# A nanobody against an HTH LytTR-type domain protein

The target, an HTH LytTR-type domain-containing protein from Alphaproteobacteria: MFEFLKLKSHDTKETDSDTQSTQPEPPRFMARLKKDIGPCVWAVSEDEHFIKVYGEKGEDRILYRFSDAVHDLREFKGTRVDLDHWILQEAIERVEPVGDTFEVVIKSGKRFSVSDSYRSVLLESQWIKQD

The starting binder, a nanobody (VHH) of 120 residues: QVQLQESGGGLVQAGGSLRLSCAASGSILSINMVGWYRQAPGKQRELVAAISRSGRIFYANSVKGRFTISRDNAANTVYLQMNSLKPEDTAVYYCNVLKIEGPLDIRLYWGQGTQVTVSS

The predicted pose of the binder on its target:
Amino acid sequence: MFEFLKLKSHDTKETDSDTQSTQPEPPRFMARLKKDIGPCVWAVSEDEHFIKVYGEKGEDRILYRFSDAVHDLREFKGTRVDLDHWILQEAIERVEPVGDTFEVVIKSGKRFSVSDSYRSVLLESQWIKQD
Amino acid sequence: QVQLQESGGGLVQAGGSLRLSCAASGSILSINMVGWYRQAPGKQRELVAAISRSGRIFYANSVKGRFTISRDNAANTVYLQMNSLKPEDTAVYYCNVLKIEGPLDIRLYWGQGTQVTVSS
């Protein structure tokens, strides 16, 4: 069983998160959500001209470009597992080997396969640890 | 955990005014954005107005010049002043809070809603 290393911020900056200037900017796509998917928001998927935003209570599909959503999330700690999915680090419950790759399992039990091109990125960034 | 309670809804004649309030429990220090949404029967919920922690404000085109959003941080309360009300403003109005506690935590909370009915 693989144990997922939650990256503790190894930030060399001792920036306190007590000030507004150190808080991430709100993702712009969040204002477009219409369903109660919260409180926790965990992941974003591409769906053609839409994105799906996954939360604790479900998902909402909104008209928004996935590339813009990933840009909105640039200050948040998370990772892409392929070209179509971005996952917040806090949302990851575990990573499991499945066939020749891995699946990321988020706290709702939803699973995301890691594409070949992202496998080495996740290993090099220490998102995945061999047990 | 944030709990939200809307109030101030009711029945009003066209051209009248109402002031909605959204009271938040819990810590307000990490509230990044508060929005007012509405849902008319048979329609999807839509954003009406929003205010960020920094004071940036958005209004839907349908309410610009008629509605004013404001916040009172000491009271943990956000207001929506609705003037020149029209029958098409009839809806359940929901308060929504986006709370960000650093780069690892994005949370979205909804209130229970308050009915606004504008009679012709």
């Amino acid at each position: 069983m693989f144990e997922f290393l939650k990256l503790k911020s190894h930030d060399t900056k001792e920036t306190d998160s007590d000030t507004q200037s150190t808080q991430p900017e709100p993702p712009r796509f969040m204002a477009r959500l219409k369903k109660d998917i919260g409180p926790c928001v965990w992941a974003v998927s591409e769906d053609e001209h839409f994105i799906k935003v996954y939360g604790e209570k479900g998902e909402d599909r909104i008209l928004y470009r996935f590339s813009d959503a990933v840009h909105d999330l640039r200050e948040f700690k998370g990772t892409r597992v392929d070209l179509d999915h971005w996952i917040l680090q806090e949302a990851i419950e575990r990573v499991e080997p499945v066939g020749d790759t891995f699946e990321v399992v988020i706290k709702s039990g939803k699973r995301f396969s890691v594409s070949d091109s992202y496998r080495s990125v996740l290993l090099e960034s220490q998102w995945i640890k061999q047990d | 955990q944030v709990q939200l309670q809307e109030s101030g809804g009711g029945l009003v004649q066209a051209g009248g005014s109402l002031r909605l309030s959204c009271a938040a429990s819990g810590s307000i220090l990490s509230i990044n954005m508060v929005g007012w949404y509405r849902q008319a029967p048979g329609k999807q919920r839509e954003l009406v107005a929003a205010i960020s922690r920094s004071g940036r404000i958005f209004y839907a085109n349908s309410v610009k010049g008629r509605f004013t959003i404001s916040r009172d941080n000491a009271a943990n309360t956000v207001y929506l002043q609705m003037n020149s009300l029209k029958p098409e403003d009839t809806a359940v109005y929901y308060c929504n809070v986006l709370k960000i506690e650093g780069p690892l935590d994005i949370r979205l909370y909804w209130g229970q809603g308050t009915q606004v009915t504008v009679s012709s």

The site comprised the target's proline-rich loop from Q23 to P27, a helical stretch holding M30 and A31, the loop from L33 to V41, and a separate loop bearing F76 and K77. The binder met it mainly through CDR3, where P103, I106 and L108 made backbone hydrogen bonds with target K77, V41 and P39, respectively. Residues are numbered sequentially along each chain, without an antibody numbering scheme.

Every structure and every effect on binding described here came from computation, not from an experiment. Each mutant was built on the best design so far and compared with it.

## CDR3 and the neighbouring CDR2

Carrying R107A, the binder was predicted to be much weaker than the starting design. R107, in CDR3, had rested against target P39, and with alanine there the binder could not be placed reliably on the target. The long aliphatic stem of arginine can cover a proline ring in a way that a methyl group cannot, so lost packing was a plausible cause, though the charge went too. The arginine was kept.

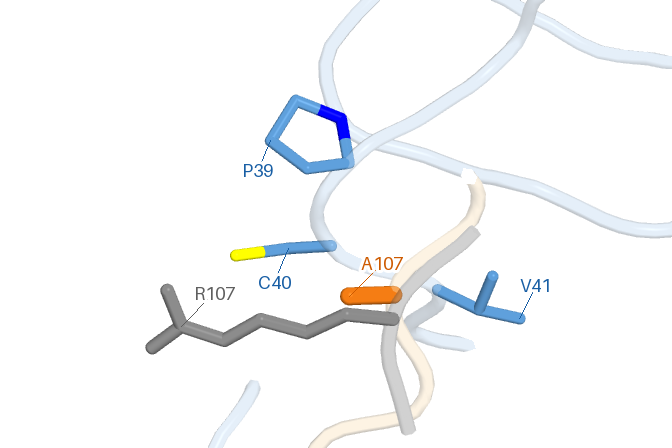
R107A laid onto the earlier pose near target P39, C40 and V41, with the old side chain gray, the new one orange and the target's residues blue. Each close-up shows one of several predicted models, with close polar atoms joined by dashes; a bond that most other predictions lack is treated as absent in the text.

Predicted binding improved in the double mutant F58L and E101R. In CDR2, F58 had made no consistent contact, and the leucine only grazed target A31. In CDR3, E101 had brushed target Q23, whereas the arginine brushed E14. The binder also moved somewhat, bringing its M33 against target M30.

A positive side chain might suit the neighbourhood of E14 better than a negative one, but these contacts were faint, and this mutant could not apportion the gain between the swaps. Both were carried forward.

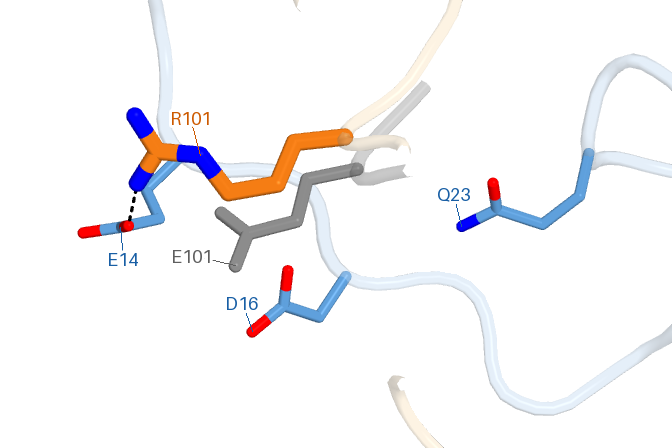
E101R, shown with target E14, D16 and Q23.

For L98V, the computed effect on binding was favorable. L98, in CDR3, had touched both P26 and M30 of the target, and the shorter valine kept only M30. Losing a contact does not explain a gain, although a compact, branched side chain may have let the surrounding residues settle more comfortably. This mutant became the best design so far.

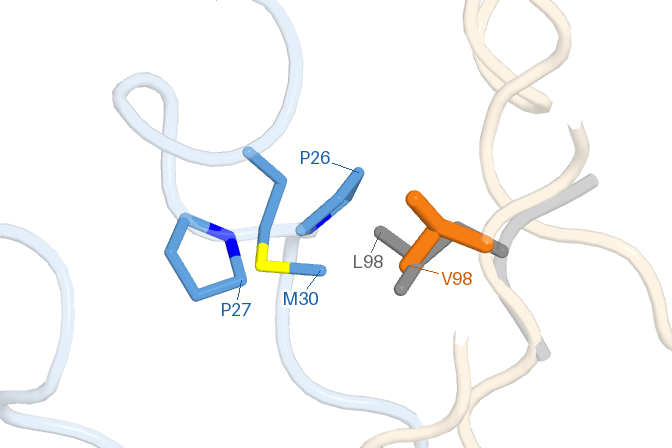
L98V beside target P26, P27 and M30.

The mutant with S30P and L108V, set against the best design so far, was predicted to bind far more weakly. Binder position 30, in CDR1, made no lasting contact as either serine or proline. L108, however, had lain against target M30 and L33 while hydrogen bonding to the P39 backbone, and the valine held none of this. The binder shifted, its M33 leaving target P26 and its P103 leaving target F76.

Valine may have been a poor fit for the space leucine occupied, but the proline could also have reshaped CDR1. Neither swap was retained.

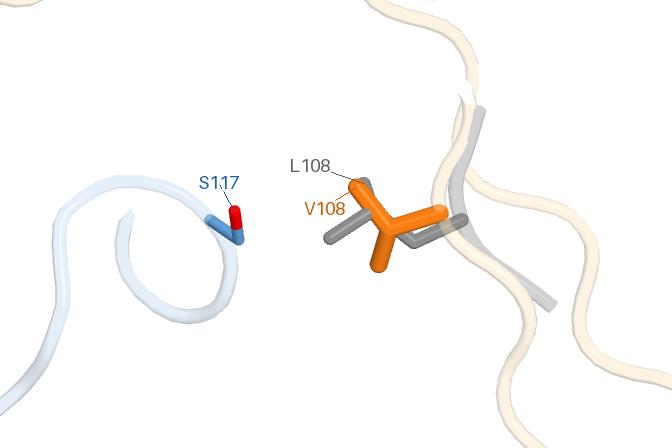
L108V near target S117, with the old binder laid onto the new pose.

With L58F and R101E together, the binder was expected to be much weaker. These swaps restored the starting residues, now alongside V98, and no dependable model of the complex emerged. In the best design so far, L58 had no regular partner on the target, but R101 lay against E14 and hydrogen bonded to the backbone of T12 and K13.

Glutamate cannot donate hydrogen bonds to backbone carbonyls as arginine can, and it would put a negative charge beside E14. That offered one explanation, without excluding a part for position 58. L58 and R101 stayed.

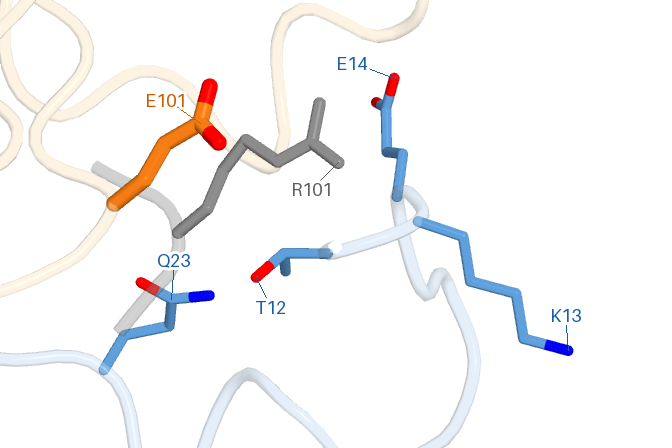
R101E laid onto the earlier pose, with target T12, K13, E14 and Q23.

## Along the CDR3 loop

In terms of predicted binding, the I100F mutant was severely impaired. Binder I100 had bridged two parts of the target, touching P24 and P26 in one loop and F76 in another. With phenylalanine, the complex could not be modelled with confidence. An aromatic ring can pair well with prolines and other aromatics, but here it was probably too large or too flat for the gap between them. Isoleucine remained.

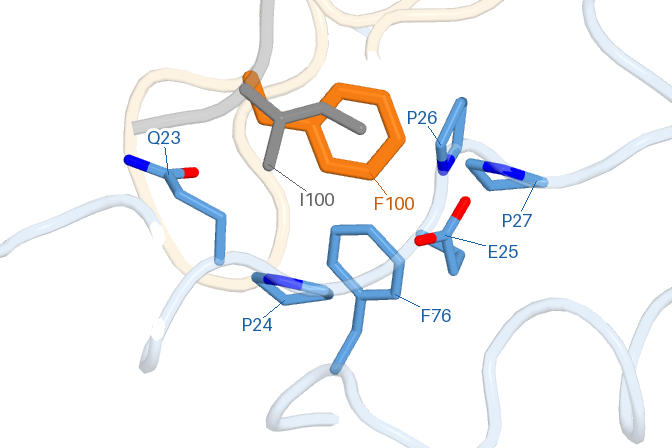
I100F laid onto the earlier pose, among target P24, P26, P27 and F76.

The modelled effect of L108F was strongly unfavorable. The leucine's contacts with target M30 and L33, and its backbone bond to P39, gave way to a binder with no well-defined position. Since phenylalanine is also hydrophobic, the likely problem was shape. A bulkier group could have held the CDR3 backbone away from P39, and the swap was dropped.

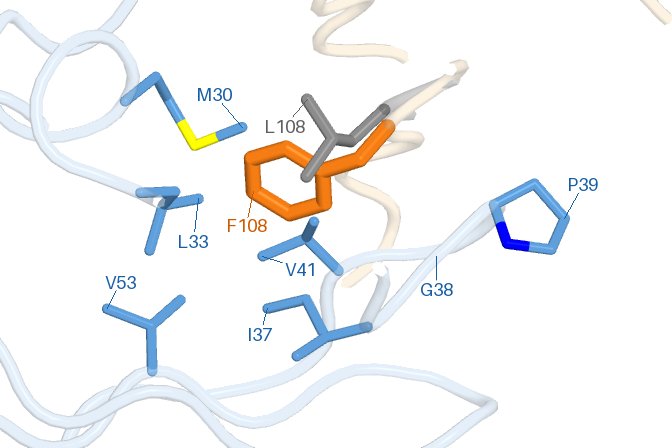
L108F laid onto the earlier pose, facing target M30, L33, P39 and V41.

Compared with the best design so far, the N32D and L108P mutant was a far weaker binder in the prediction. N32, in CDR1, had sat against target P26, and L108 had its usual partners in M30, L33 and P39. The mutant yielded no trustworthy arrangement from which to read new contacts.

Proline lacks an amide hydrogen and restricts the backbone, so it could well have broken the pairing with P39. Aspartate, meanwhile, brought a charge next to a nonpolar ring. Either might have been enough, and both were discarded.

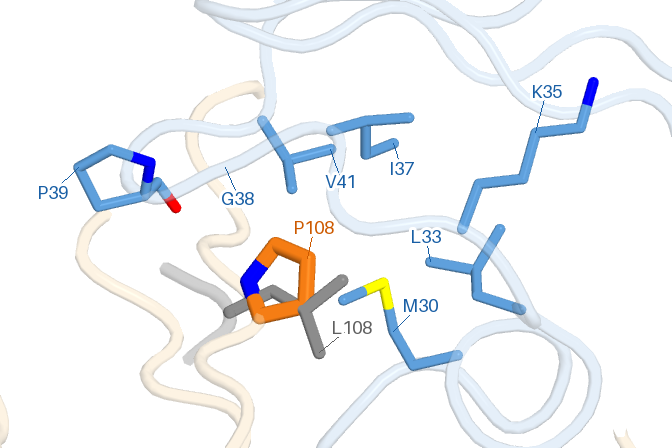
L108P laid onto the earlier pose, with target M30, L33, G38, P39 and V41.

Carrying G102K, the binder was probably much weaker, according to the model. G102 had only skimmed target Q23, P24 and F76, yet lysine left the binding mode uncertain. Glycine can adopt backbone angles that other residues resist, and this one came just before P103, which bonded to target K77. The loop may have needed that freedom, or may simply have had no room for a long side chain. Glycine was retained.

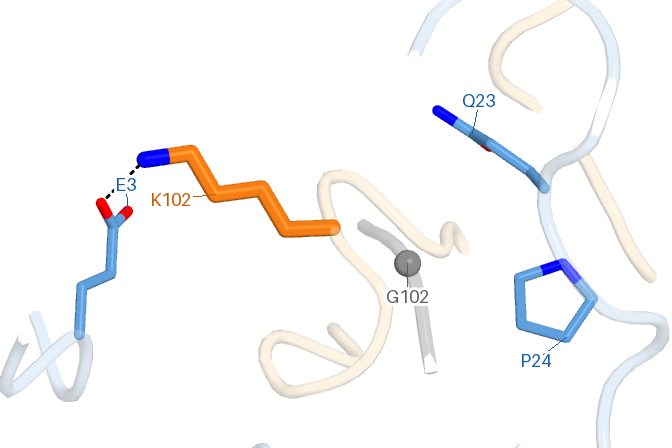
G102K, drawn with target E3, Q23 and P24.

Predicted binding was badly impaired in the Y109L mutant. Y109 had leaned on target P39, as R107 did, and the leucine version found no convincing placement. Proline rings stack well against aromatic faces, which suggested that being hydrophobic was not sufficient here and that the flat ring mattered. The tyrosine stayed.

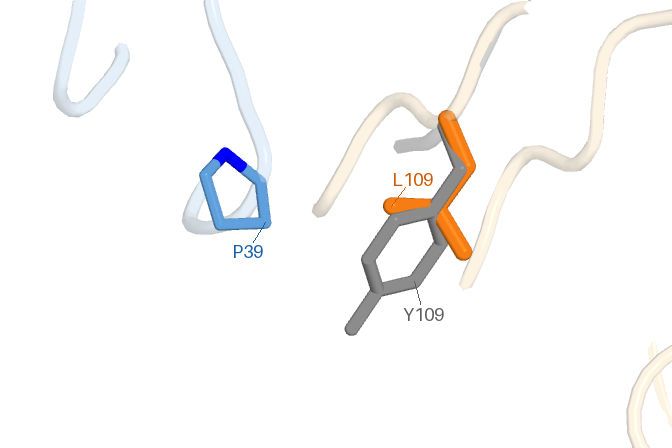
Y109L laid onto the earlier pose next to target P39.

## CDR2 and the hydrophobic patch around M30

S52Y had a favorable effect on computed binding. The small CDR2 serine had no stable contact with the target, whereas tyrosine reached P26. Binder M33 lost its own contact with that proline, so P26 in effect exchanged one partner for another. An aromatic face probably covered the ring better than the flexible methionine had. Y52 joined L58, V98 and R101 in the best design so far.

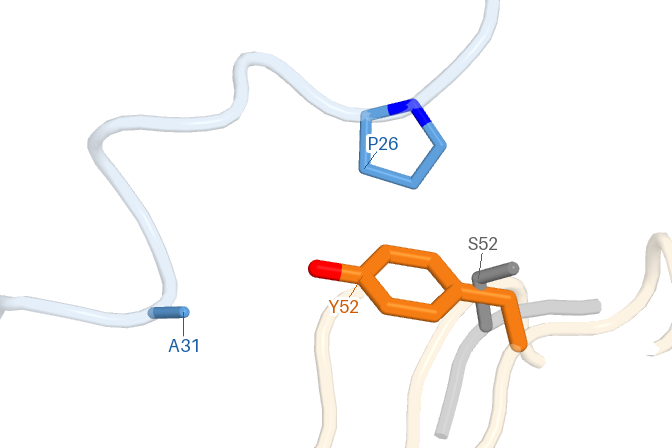
S52Y with target P26 and A31.

The L58F mutant, measured in the model against this new best design, was predicted to be a far weaker binder. L58 still had no persistent contact with the target, yet phenylalanine alone left the complex without a reliable structure. The contacts did not explain this.

The result showed that position 58 mattered by itself in this background, so the earlier paired swaps could not be credited to R101 alone. An indirect effect on CDR2 was possible, although the starting design had accommodated F58. Leucine was kept.

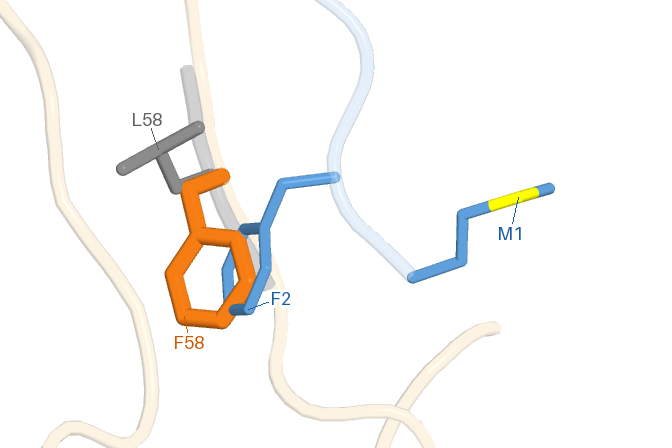
L58F laid onto the earlier pose, with target M1 and F2.

With I106K, the binder was predicted to be much weaker than the best design so far. I106 had nestled among target M30, V41 and F76, with its backbone hydrogen bonded to V41. The lysine mutant could not be docked with any certainty. Burying a charged amine among nonpolar side chains is costly, and that probably unsettled this central part of CDR3. The swap was not carried on.

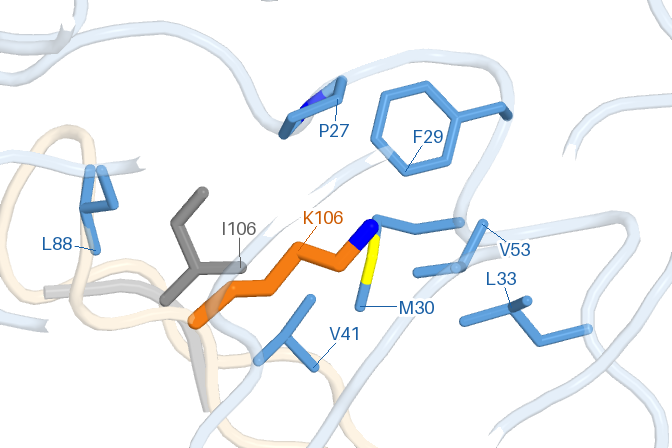
I106K laid onto the earlier pose, surrounded by target P27, M30, L33, V41 and L88.

When L108F was tried again, now with Y52 present, predicted binding was once more greatly impaired. Leucine had still been touching target M30 and L33 and bonding to P39, and phenylalanine again gave no credible binding mode. Together with the valine and proline mutants, each of which carried a second swap, this suggested a position that required a close match of shape. L108 remained.

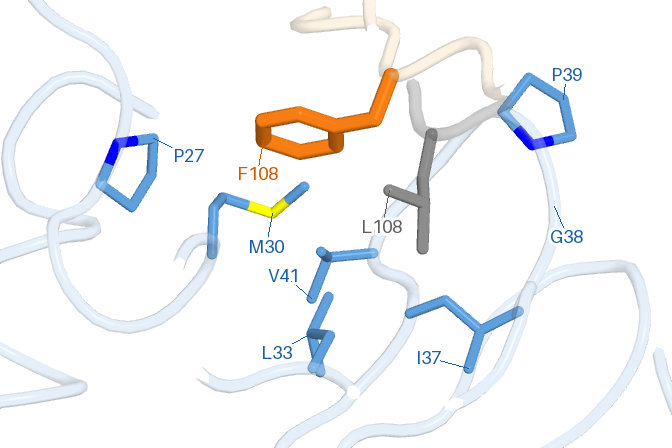
L108F near target M30, L33, P39 and V41.

## The edges of the interface

The predicted effect of D105S on binding was favorable. D105, in CDR3, had just reached target L88, and the serine made light contact with F76, L88 and E90. The more telling changes were nearby, as binder R107 formed a salt bridge with target E90 and binder I106 gained a contact with target P27. In exchange, binder L104 lost target Q89, and binder L108 lost target L33.

Removing a negative charge close to E90 probably relieved repulsion and made it easier for R107 to pair with the glutamate. S105 was carried forward.

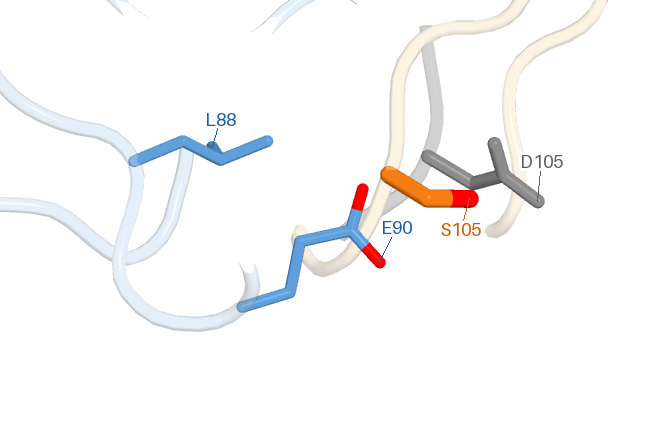
D105S beside target L88 and E90.

Set against the best design so far, the L29D mutant was an essentially equivalent binder by prediction. Neither leucine nor aspartate at this CDR1 position engaged the target consistently, which probably explained why so large a change in chemistry made so little difference. With nothing gained, L29 was kept.

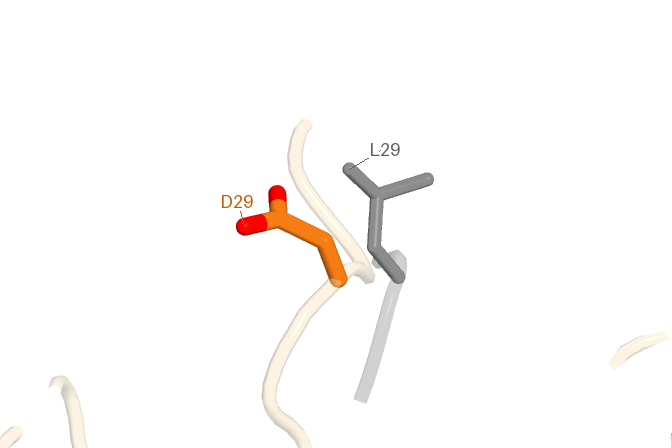
L29D, with no target residue close enough to be drawn.

Carrying R53Y, the binder was expected to bind far more weakly. R53, in CDR2, had made only a glancing contact with target Q23. The mutant was modelled in a different orientation, with the tyrosine brushing target R94 and E96, away from the original site. So faint an original contact did not account for the size of the loss. The arginine stayed.

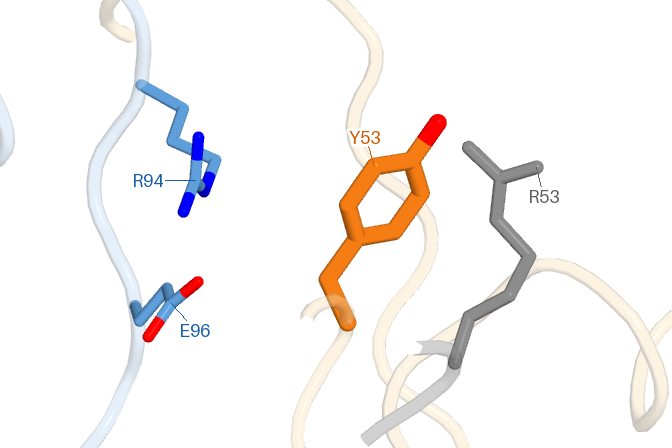
R53Y with target R94 and E96, the old binder laid onto the new pose.

## The interface as a whole

The best design overall carried S52Y, F58L, L98V, E101R and D105S. It was predicted to bind far better than the starting nanobody, and its interface was modelled with confidence.

Its sequence: QVQLQESGGGLVQAGGSLRLSCAASGSILSINMVGWYRQAPGKQRELVAAIYRSGRILYANSVKGRFTISRDNAANTVYLQMNSLKPEDTAVYYCNVVKIRGPLSIRLYWGQGTQVTVSS

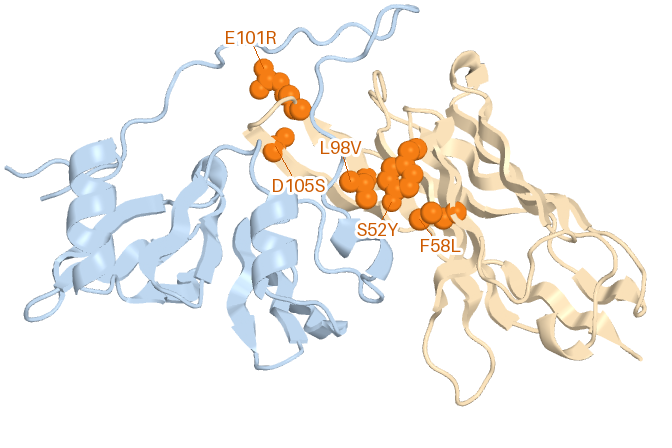
The whole final complex, with the target pale blue, the binder pale orange and the side chains that differ from the start as orange spheres.

In this model, CDR3 still supplied most of the interface. The framework helped through Y37 and W110, which hydrogen bonded to the backbone of target A31 and K35, respectively. One possible liability, never tested, was the positive charge of binder R56 lying close to target R28.

For this target, the predictions favor a CDR3 that pairs its backbone with K77, V41 and P39 through binder P103, I106 and L108, and that presents closely fitting aliphatic side chains. That means valine at 98 and leucine at 108 against target M30, isoleucine at 100 between P24 and F76, and isoleucine at 106 among P27, M30, V41 and F76. They favor aromatic rings against the target's prolines, with binder Y52 on P26 and Y109 on P39. They also favor arginine at 107, covering P39 and reaching E90, with a small neutral residue at 105. Leucine at 58 and arginine at 53 are preferred for reasons the contacts left unclear, while the separate value of R101 remains unresolved.

The changes to avoid, on these predictions, are aromatic bulk at 58, 100 or 108, a buried charge at 106, a long side chain in place of G102, and trimming R107 or Y109 where they meet target P39.